# Reshaping a nanobody against an HMA domain-containing protein

Our starting design is a nanobody that lies against the helices and loops of its target, using both its CDR loops and one face of its framework. That target is an HMA domain-containing protein from Flavobacteriaceae.

The target sequence: MKAIAQLDHLKSDEDKRIITRNLSRILNVRILDIDLENQIIFFLYANPLTFQQVKQELWRIGYPIKFCKYPTAQNPYVHHHVTDNYEVA

The starting nanobody: QVQLQESGGGLVQPGGSLRLSCAASGSISSFERVGWYRQPPGKQREWVATILSDGEGRYADSVKGRFAISRDNAKNTVYLQMNDLKPEDTAVYYCNALYGDGDSWGQGTQVTVSS

The predicted pose of the binder on its target:
């Protein structure tokens, strides 16, 4: 499954290095790209639990997700907000 | 395990200033980053600011332009200068240090902004 998340706190390669190092410990996650200009991270994840692990880790390291686009059971590409009280399942 | 201790909280009027300190038991030059988080009454803990190893700061939108994060490696201390404080800034403030493959949290310091 593919997620596109806006972080709003990406400015330099140091931000990329911190994100890459800390997300590498999460099993079944692959970073596809970190776009500094648009402040977006693209990543693959295996299941909804893995997505929550990425979200929590990004919060813990100081890059909370502001807005995220990811697939759901009903529509794989439905847009969701980061402060999401929206379902991730 | 690195220990962190926050200090500098208190009661302040709207528009006032406070400087929070986060003192570490180890060298802060070895930390990947140090962050400040806050937990407002009845709400979840939220990210406030981060200082990276290169000394660059990152800020939540709600505090940009009012808060400044800095570090003093000789004192093993990270500071959060909070200016133009608002009632919405009332919270317990925690520091968090990221090092190796782990992190540590402080116990928190209360900041209350009330007229």
């Amino acid at each position: 499954m593919k997620a596109i998340a806006q972080l709003d706190h990406l400015k330099s390669d140091e931000d990329k290095r911190i994100i890459t190092r800390n997300l590498s410990r999460i099993l079944n996650v692959r970073i596809l790209d970190i776009d500094l200009e648009n402040q977006i991270i693209f990543f693959l994840y295996a299941n909804p639990l893995t997505f929550q692990q990425v979200k929590q880790e990004l919060w813990r390291i100081g890059y909370p997700i502001k807005f995220c686009k990811y697939p759901t059971a009903q529509n794989p590409y439905v847009h969701h907000h980061v402060t999401d009280n929206y379902e991730v399942a | 395990q690195v220990q962190l201790q926050e200090s500098g909280g208190g009661l302040v009027q709207p528009g006032g200033s406070l400087r929070l300190s986060c003192a570490a038991s180890g060298s802060i030059s070895s930390f990947e980053r140090v962050g400040w988080y806050r937990q407002p009454p009845g709400k979840q803990r939220e990210w406030v600011a981060t200082i990276l190893s290169d000394g660059e700061g990152r800020y939540a939108d709600s505090v940009k332009g009012r808060f400044a994060i800095s570090r003093d490696n000789a004192k093993n201390t990270v500071y959060l200068q909070m200016n133009d404080l608002k009632p919405e800034d009332t919270a317990v403030y925690y520091c968090n240090a990221l090092y190796g493959d782990g992190d540590s949290w402080g116990q928190g310091t209360q900041v209350t902004v009330s007229s």

Every structure here, and every verdict on binding, is computed rather than measured. Numbering runs sequentially along each chain, with no antibody scheme.

The binder's Arg33, Tyr37, Arg45, Leu98, Asp103 and Trp105 gather around the target stretch from Trp59 to Gly62. Binder Glu32 and Gly100 meet the target helix bearing Arg21, while CDR2 faces target His9, Lys11, Glu14 and Asp15. We compare each mutant with the best design so far, which we call the parent.

## Gly100Trp

We begin in CDR3, where the backbone of binder Gly100 hydrogen-bonds to target Arg21. If Gly100Trp is introduced, the predicted verdict is severe impairment. No reliable complex emerges, perhaps because so large a ring has no room here.

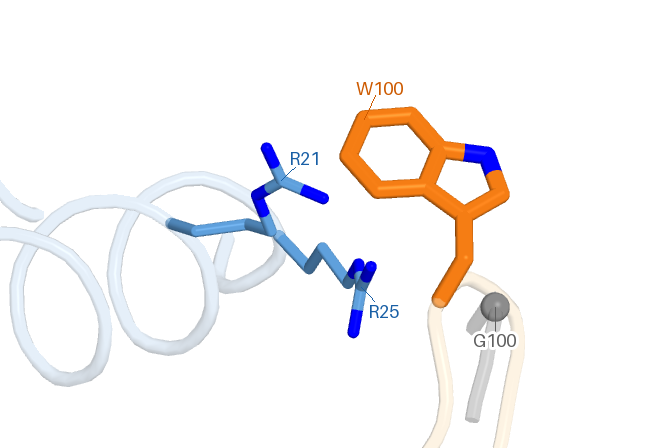
Gly100Trp near target Arg21 and Arg25, with the old residue gray, the new one orange and the target blue. These views use one predicted model apiece and draw its polar contacts as dashes; the description keeps to bonds found in a majority of the models.

## Gly57Ser

Binder Gly57, in CDR2, has no lasting contact with the target. Carrying Gly57Ser, the binder is expected to attach far less firmly. Its placement becomes uncertain, which the contacts do not explain, though the loop may need glycine's backbone freedom.

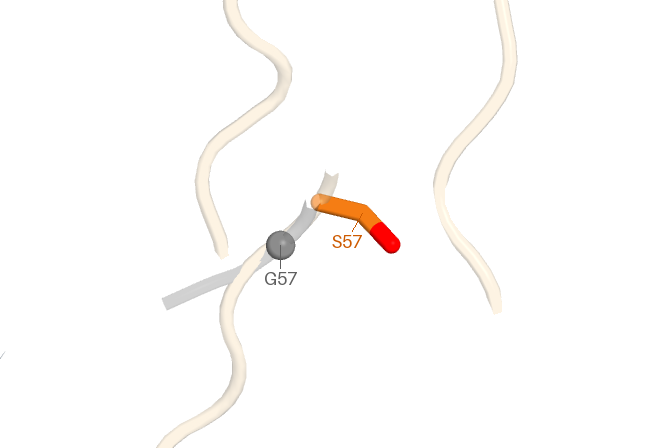
Gly57Ser, with no target residue near enough to draw.

## Glu56Asp

Next door, binder Glu56 also lacks a steady partner. If we make Glu56Asp, predicted binding improves. The aspartate only grazes target Lys11, but a shorter side chain may hold its negative charge closer to that lysine. This mutant becomes the parent.

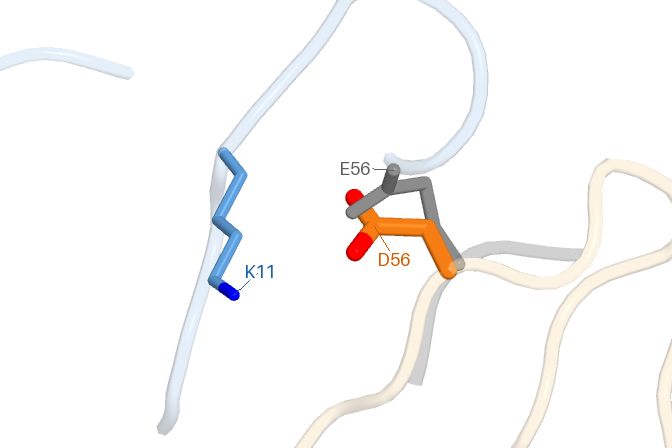
Glu56Asp beside target Lys11.

## Arg33Tyr + Asn96Tyr + Gly100Ala

Binder Arg33 hydrogen-bonds to the backbone of target Arg60 and Ile61 and rests against Ile61. Binder Asn96 brushes target Arg60, and Gly100 bonds to target Arg21. As a variant of the parent, Arg33Tyr + Asn96Tyr + Gly100Ala is a much weaker predicted binder. It finds no settled position, and we cannot apportion the blame from this mutant alone.

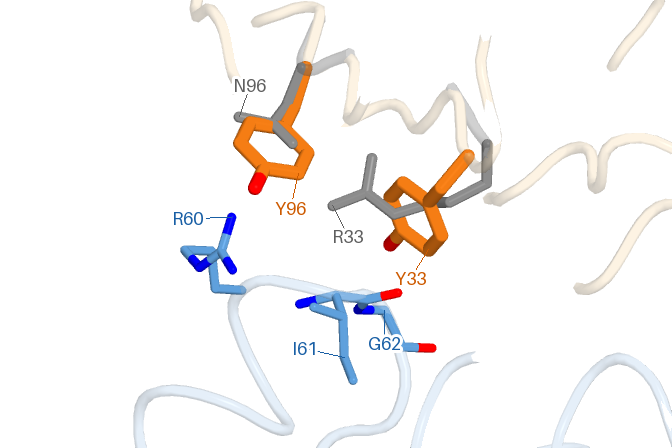
Arg33Tyr + Asn96Tyr overlaid on the parent's pose, near target Arg60, Ile61 and Gly62.

## Arg58Glu

Binder Arg58 lies against target His9 and Lys11, bonds to the His9 backbone and forms a salt bridge with Asp15. With Arg58Glu, the computed verdict is a large loss of binding. No dependable pose remains, plausibly because an acid now faces the acidic Asp15.

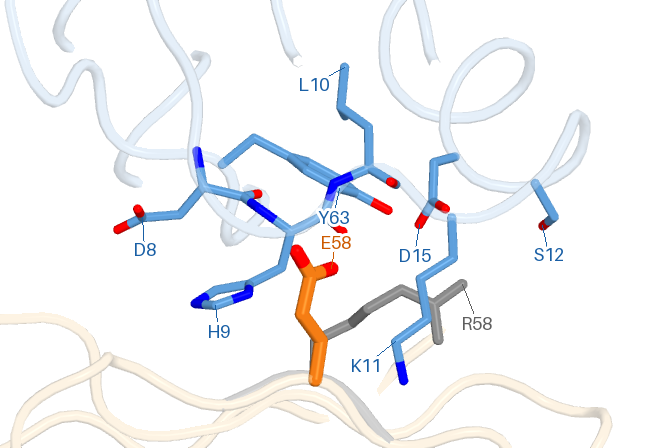
Arg58Glu overlaid on the parent's pose, near target His9, Lys11 and Asp15.

## Leu98Met

Binder Leu98 nestles against target Ile61. Carrying Leu98Met, the binder is predicted to hold less firmly. Methionine merely skims target Asn22, Arg60 and Ile61, suggesting that branched leucine fills this space better than a flexible, unbranched chain.

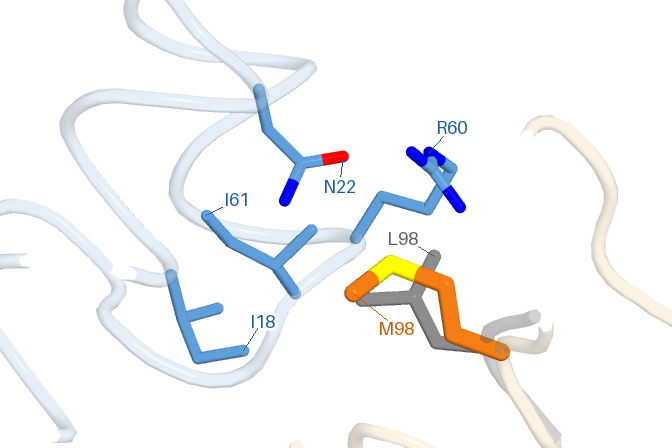
Leu98Met among target Ile18, Asn22, Arg60 and Ile61.

## Asp103Glu

Binder Asp103 sits against target Arg60 in a salt bridge. If we make Asp103Glu, modelled binding is badly compromised. The complex is poorly defined even though the charge is unchanged, so the acid's exact reach probably matters.

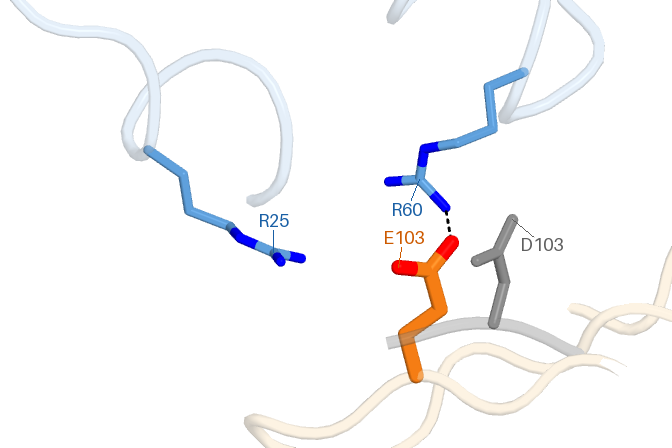
Asp103Glu with target Arg25 and Arg60.

## Tyr59Asn + Leu98Ser + Asp103Lys

The backbone of binder Tyr59 bonds to target His9, while Leu98 and Asp103 engage target Ile61 and Arg60. Tyr59Asn + Leu98Ser + Asp103Lys is computed to be a far weaker binder than the parent. It cannot be placed reliably. Lost hydrophobic packing and a lysine facing Arg60 could both contribute.

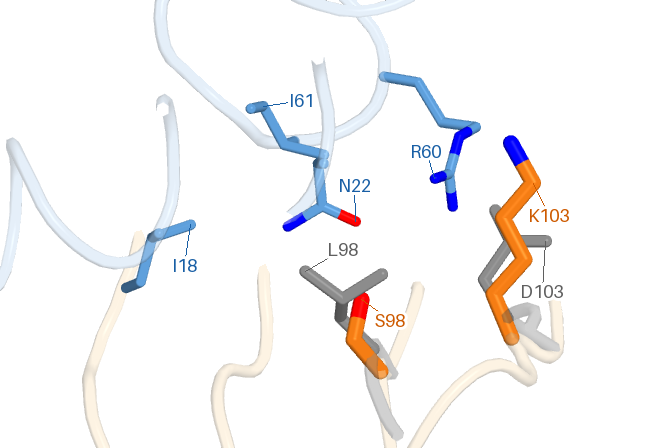
Leu98Ser + Asp103Lys overlaid on the parent's pose, near target Arg60 and Ile61.

## Arg58Met

We return to binder Arg58, the partner of target His9, Lys11 and Asp15. If Arg58Met is introduced, the prediction is severe impairment. The pose is again unresolved. Since methionine is long but neutral, avoiding repulsion seems insufficient: the site probably needs arginine's charge and hydrogen bonding.

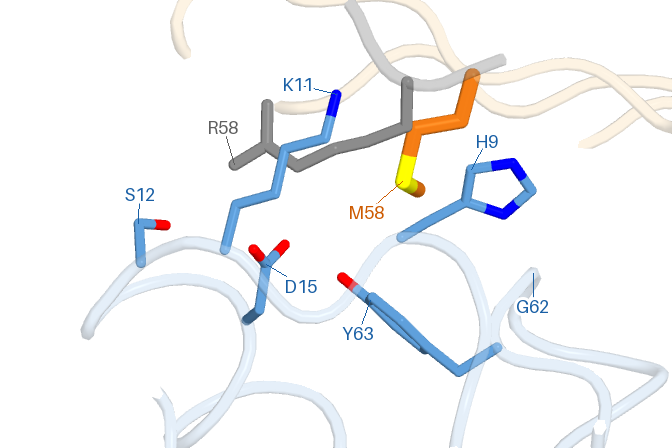
Arg58Met near target His9, Lys11 and Asp15.

## Asp101Arg

In the parent, Asp101 of CDR3 forms a salt bridge with target Arg21. Carrying Asp101Arg, the binder is expected to attach much less firmly. No convincing arrangement appears, likely because an attraction has become a repulsion.

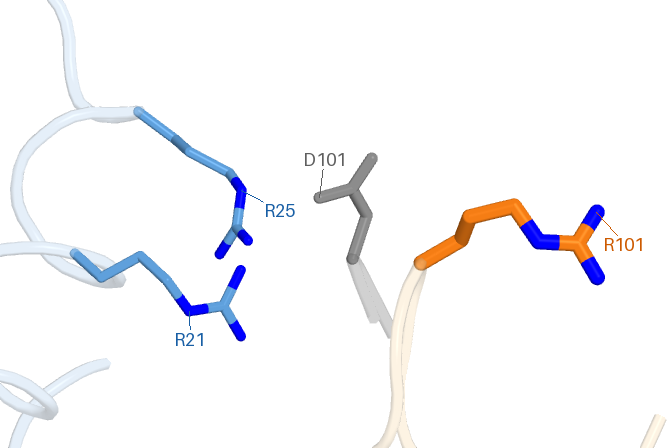
Asp101Arg overlaid on the parent's pose, near target Arg21 and Arg25.

## Asp101Tyr

Now the same partner of target Arg21 becomes aromatic. With Asp101Tyr, predicted binding is compromised, though less severely. Tyrosine lies against target Arg21 and Arg25, and its backbone bonds to target Arg60. Elsewhere, the hydrogen bonds from binder Glu32 to target Asn22 and from binder Tyr59 to target His9 disappear. The new contacts apparently cannot repay those losses and the missing salt bridge.

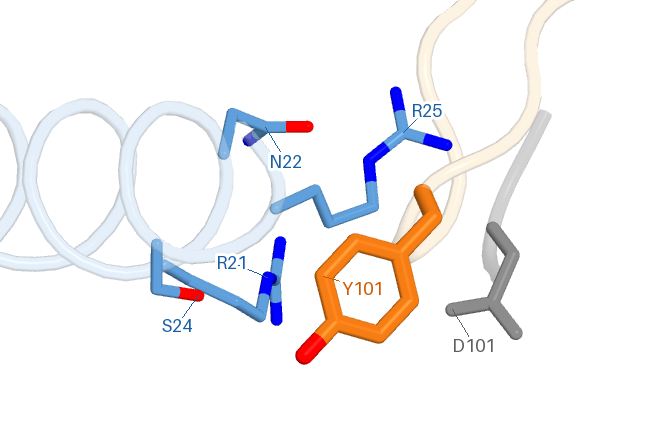
Asp101Tyr near target Arg21, Asn22 and Arg25.

## Arg33Trp

Binder Arg33, in CDR1, bonds to the backbone of target Arg60 and Ile61. As a variant of the parent, Arg33Trp is a far weaker predicted binder. It has no clear docking position, presumably because a rigid indole cannot reproduce arginine's fan of hydrogen-bond donors.

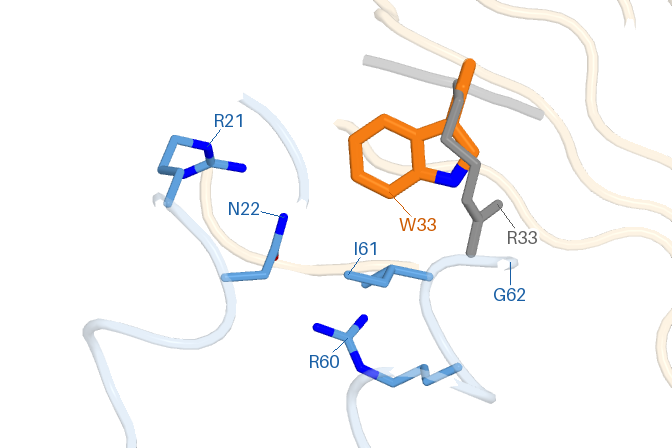
Arg33Trp overlaid on the parent's pose, near target Arg60, Ile61 and Gly62.

## Glu32Leu + Ser53Asp + Gly100Asn

Binder Glu32 touches target Ile18, pairs with Arg21 and bonds to Asn22. Binder Ser53 grazes target Glu14, and Gly100 bonds to target Arg21. Carrying Glu32Leu + Ser53Asp + Gly100Asn, the binder is predicted to attach less firmly.

It also sits differently: Leu32 meets target Lys2, Ile4 and Phe42, Asp53 pairs with target Lys2, and Asn100 touches target Leu44. Removing an acid near Arg21 and adding one near Glu14 may disfavor the original site, but the changes are not tested separately.

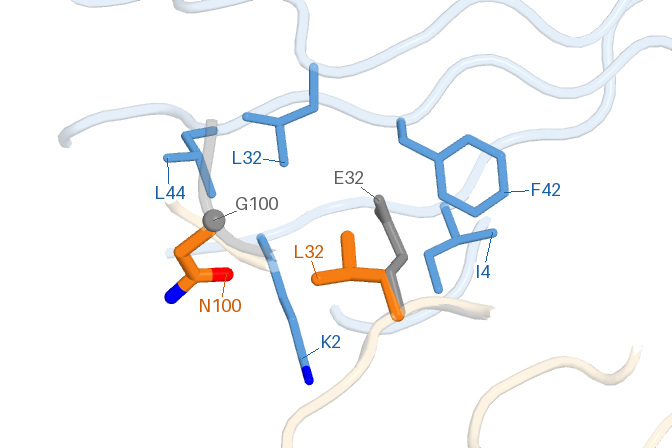
Glu32Leu + Gly100Asn with the parent overlaid, near target Lys2, Ile4, Phe42 and Leu44.

## Arg33Asn

Here a small polar residue replaces binder Arg33 opposite target Arg60 and Ile61. If we make Arg33Asn, computed binding suffers greatly. No trustworthy pose results. Asparagine can donate hydrogen bonds, but is probably too short to deliver them.

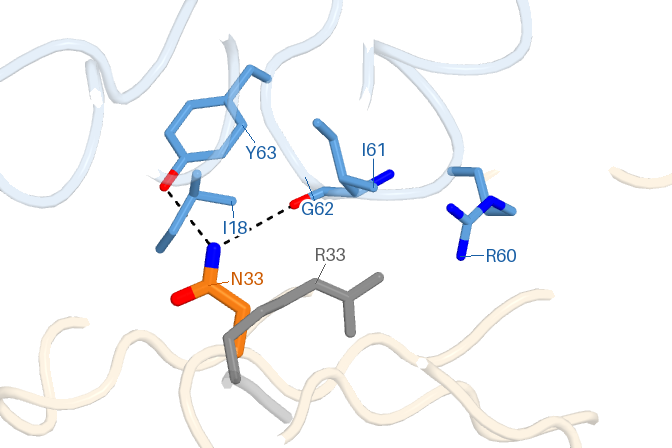
Arg33Asn near target Ile18, Arg60 and Ile61.

## Arg33Tyr

Tyrosine now replaces binder Arg33 as a lone change, facing that same target backbone. For Arg33Tyr, the predicted verdict is severe impairment. The binder's position is uncertain, and a single hydroxyl seems a poor substitute for arginine's charged tip. This change could by itself account for the outcome of the earlier triple mutant containing it.

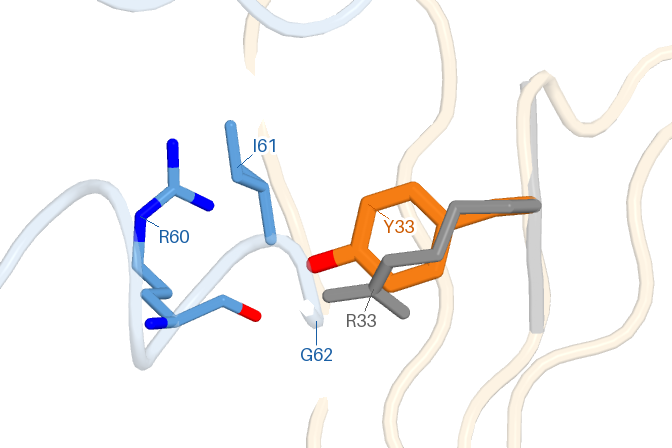
Arg33Tyr overlaid on the parent's pose, near target Arg60, Ile61 and Gly62.

## Arg33Val + Leu52His + Gly57Tyr

In the parent, Arg33 holds target Arg60 and Ile61, Leu52 leans on target Glu14, and the Gly57 backbone now bonds to target Lys11. Arg33Val + Leu52His + Gly57Tyr is modelled as a much weaker binder. No well-defined complex forms. Losing the arginine is a plausible cause, although the other changes may add to it.

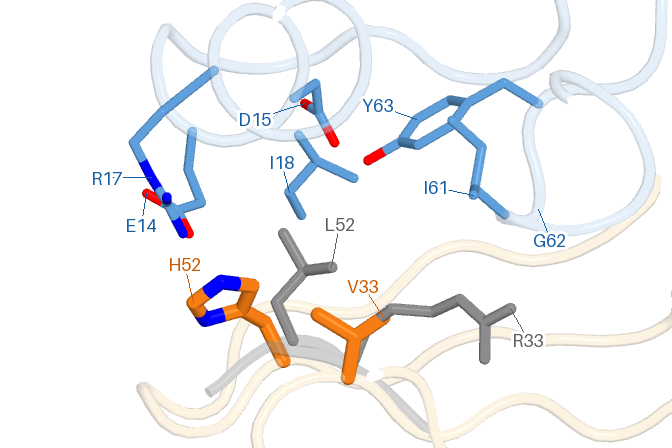
Arg33Val + Leu52His overlaid on the parent's pose, near target Glu14, Ile18 and Ile61.

## Glu32Asp + Thr50Ser + Tyr59Ile

Binder Glu32 contacts target Ile18, Arg21 and Asn22. Binder Thr50 just reaches target Gly62, and the Tyr59 backbone bonds to target His9. Carrying Glu32Asp + Thr50Ser + Tyr59Ile, the binder is expected to attach more firmly.

Asp32 forms salt bridges with both target Arg17 and Arg21 while staying against Ile18. Ser50 still skims Gly62, and Ile59 has no steady contact. The added salt bridge is an appealing explanation, but no mutant isolates it. All three changes join Glu56Asp in the new parent.

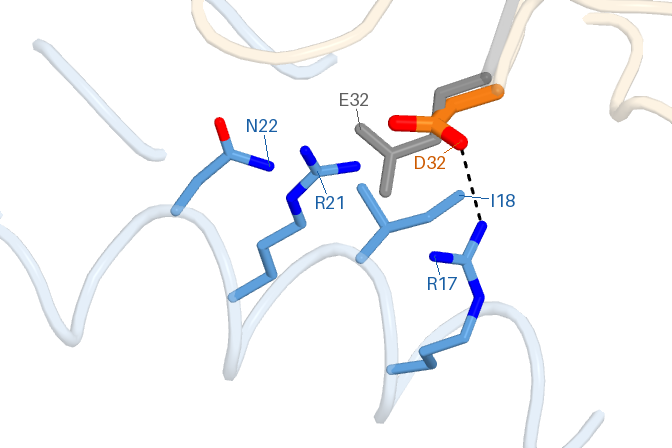
Glu32Asp with target Arg17, Ile18, Arg21 and Asn22.

## Asp56Tyr

In this parent, Asp56 forms a salt bridge with target Lys11. If we make Asp56Tyr, predicted binding is heavily compromised. The binder cannot be positioned with any assurance, suggesting that a compact acid suits this spot better than a bulky neutral ring.

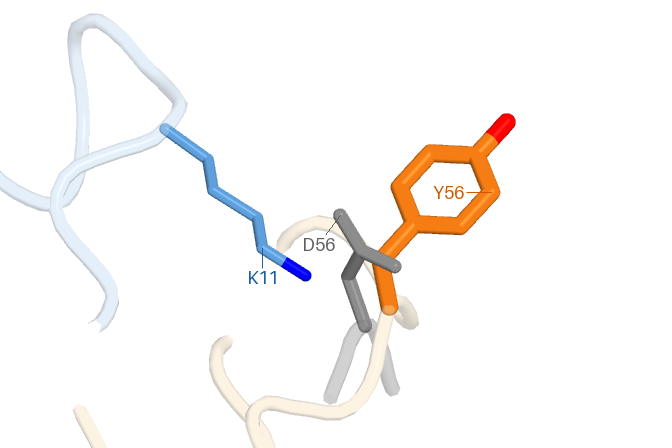
Asp56Tyr beside target Lys11.

## Gly100Ser

Binder Gly100 now makes only glancing contact with target Arg21. As a variant of the parent, Gly100Ser is a stronger predicted binder. Its backbone hydrogen-bonds to target Arg25, although binder Asp56 loses its salt bridge to target Lys11. Serine may steady the loop while fitting where tryptophan could not. We keep this change.

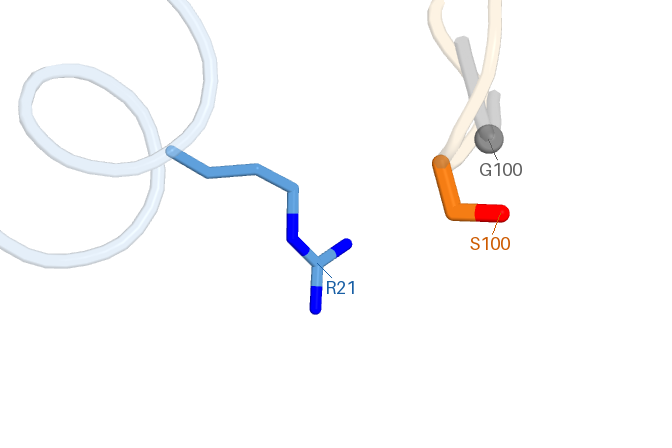
Gly100Ser beside target Arg21.

## Glu32Asp + Thr50Ser + Glu56Asp + Tyr59Ile + Gly100Ser

Together, these changes give our best design, predicted to bind far better than the start and with a confidently modelled interface.

Its sequence: QVQLQESGGGLVQPGGSLRLSCAASGSISSFDRVGWYRQPPGKQREWVASILSDGDGRIADSVKGRFAISRDNAKNTVYLQMNDLKPEDTAVYYCNALYSDGDSWGQGTQVTVSS

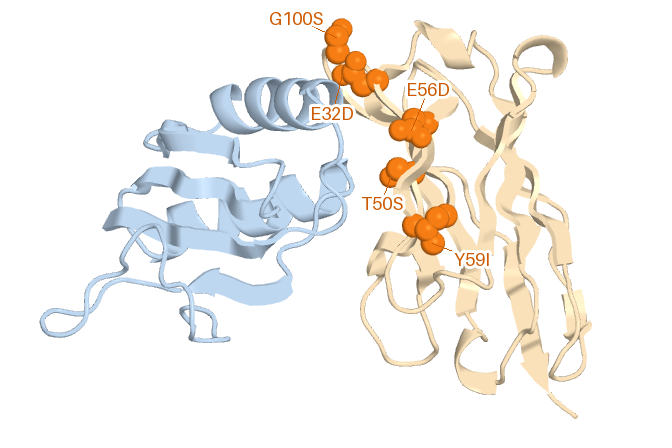
The final complex, with the target pale blue, the binder pale orange and the changed side chains as orange spheres.

So what does this target want? The predictions favor arginine at binder position 33, reaching the backbone of target Arg60 and Ile61, and at position 58, engaging target His9 and Asp15. They favor short acids at binder positions 32 and 103, the first facing target Arg17 and Arg21 and the second facing Arg60. Aspartate is also preferred at binder positions 56 and 101, although neither keeps a steady salt bridge in the final model.

Around these charges, the predictions favor binder Leu98 against target Ile61, glycine at binder position 57, and a small serine at 100. The binder's Tyr37, Arg45 and Trp105 cover target Trp59, its Trp47 covers target His9, Gly62 and Pro64, and its Asp61 pairs with target Lys66, but no mutant tests these framework contacts. Binder Ile59 regains the backbone bond to target His9 in the final model, so that contact does not require tyrosine.

The predictions argue against replacing Arg33 or Arg58, lengthening Asp103, putting a large ring at binder position 100, or pointing positive charge at the target's arginines. Even conservative changes deserve a check, because reach and shape seem to matter here alongside charge.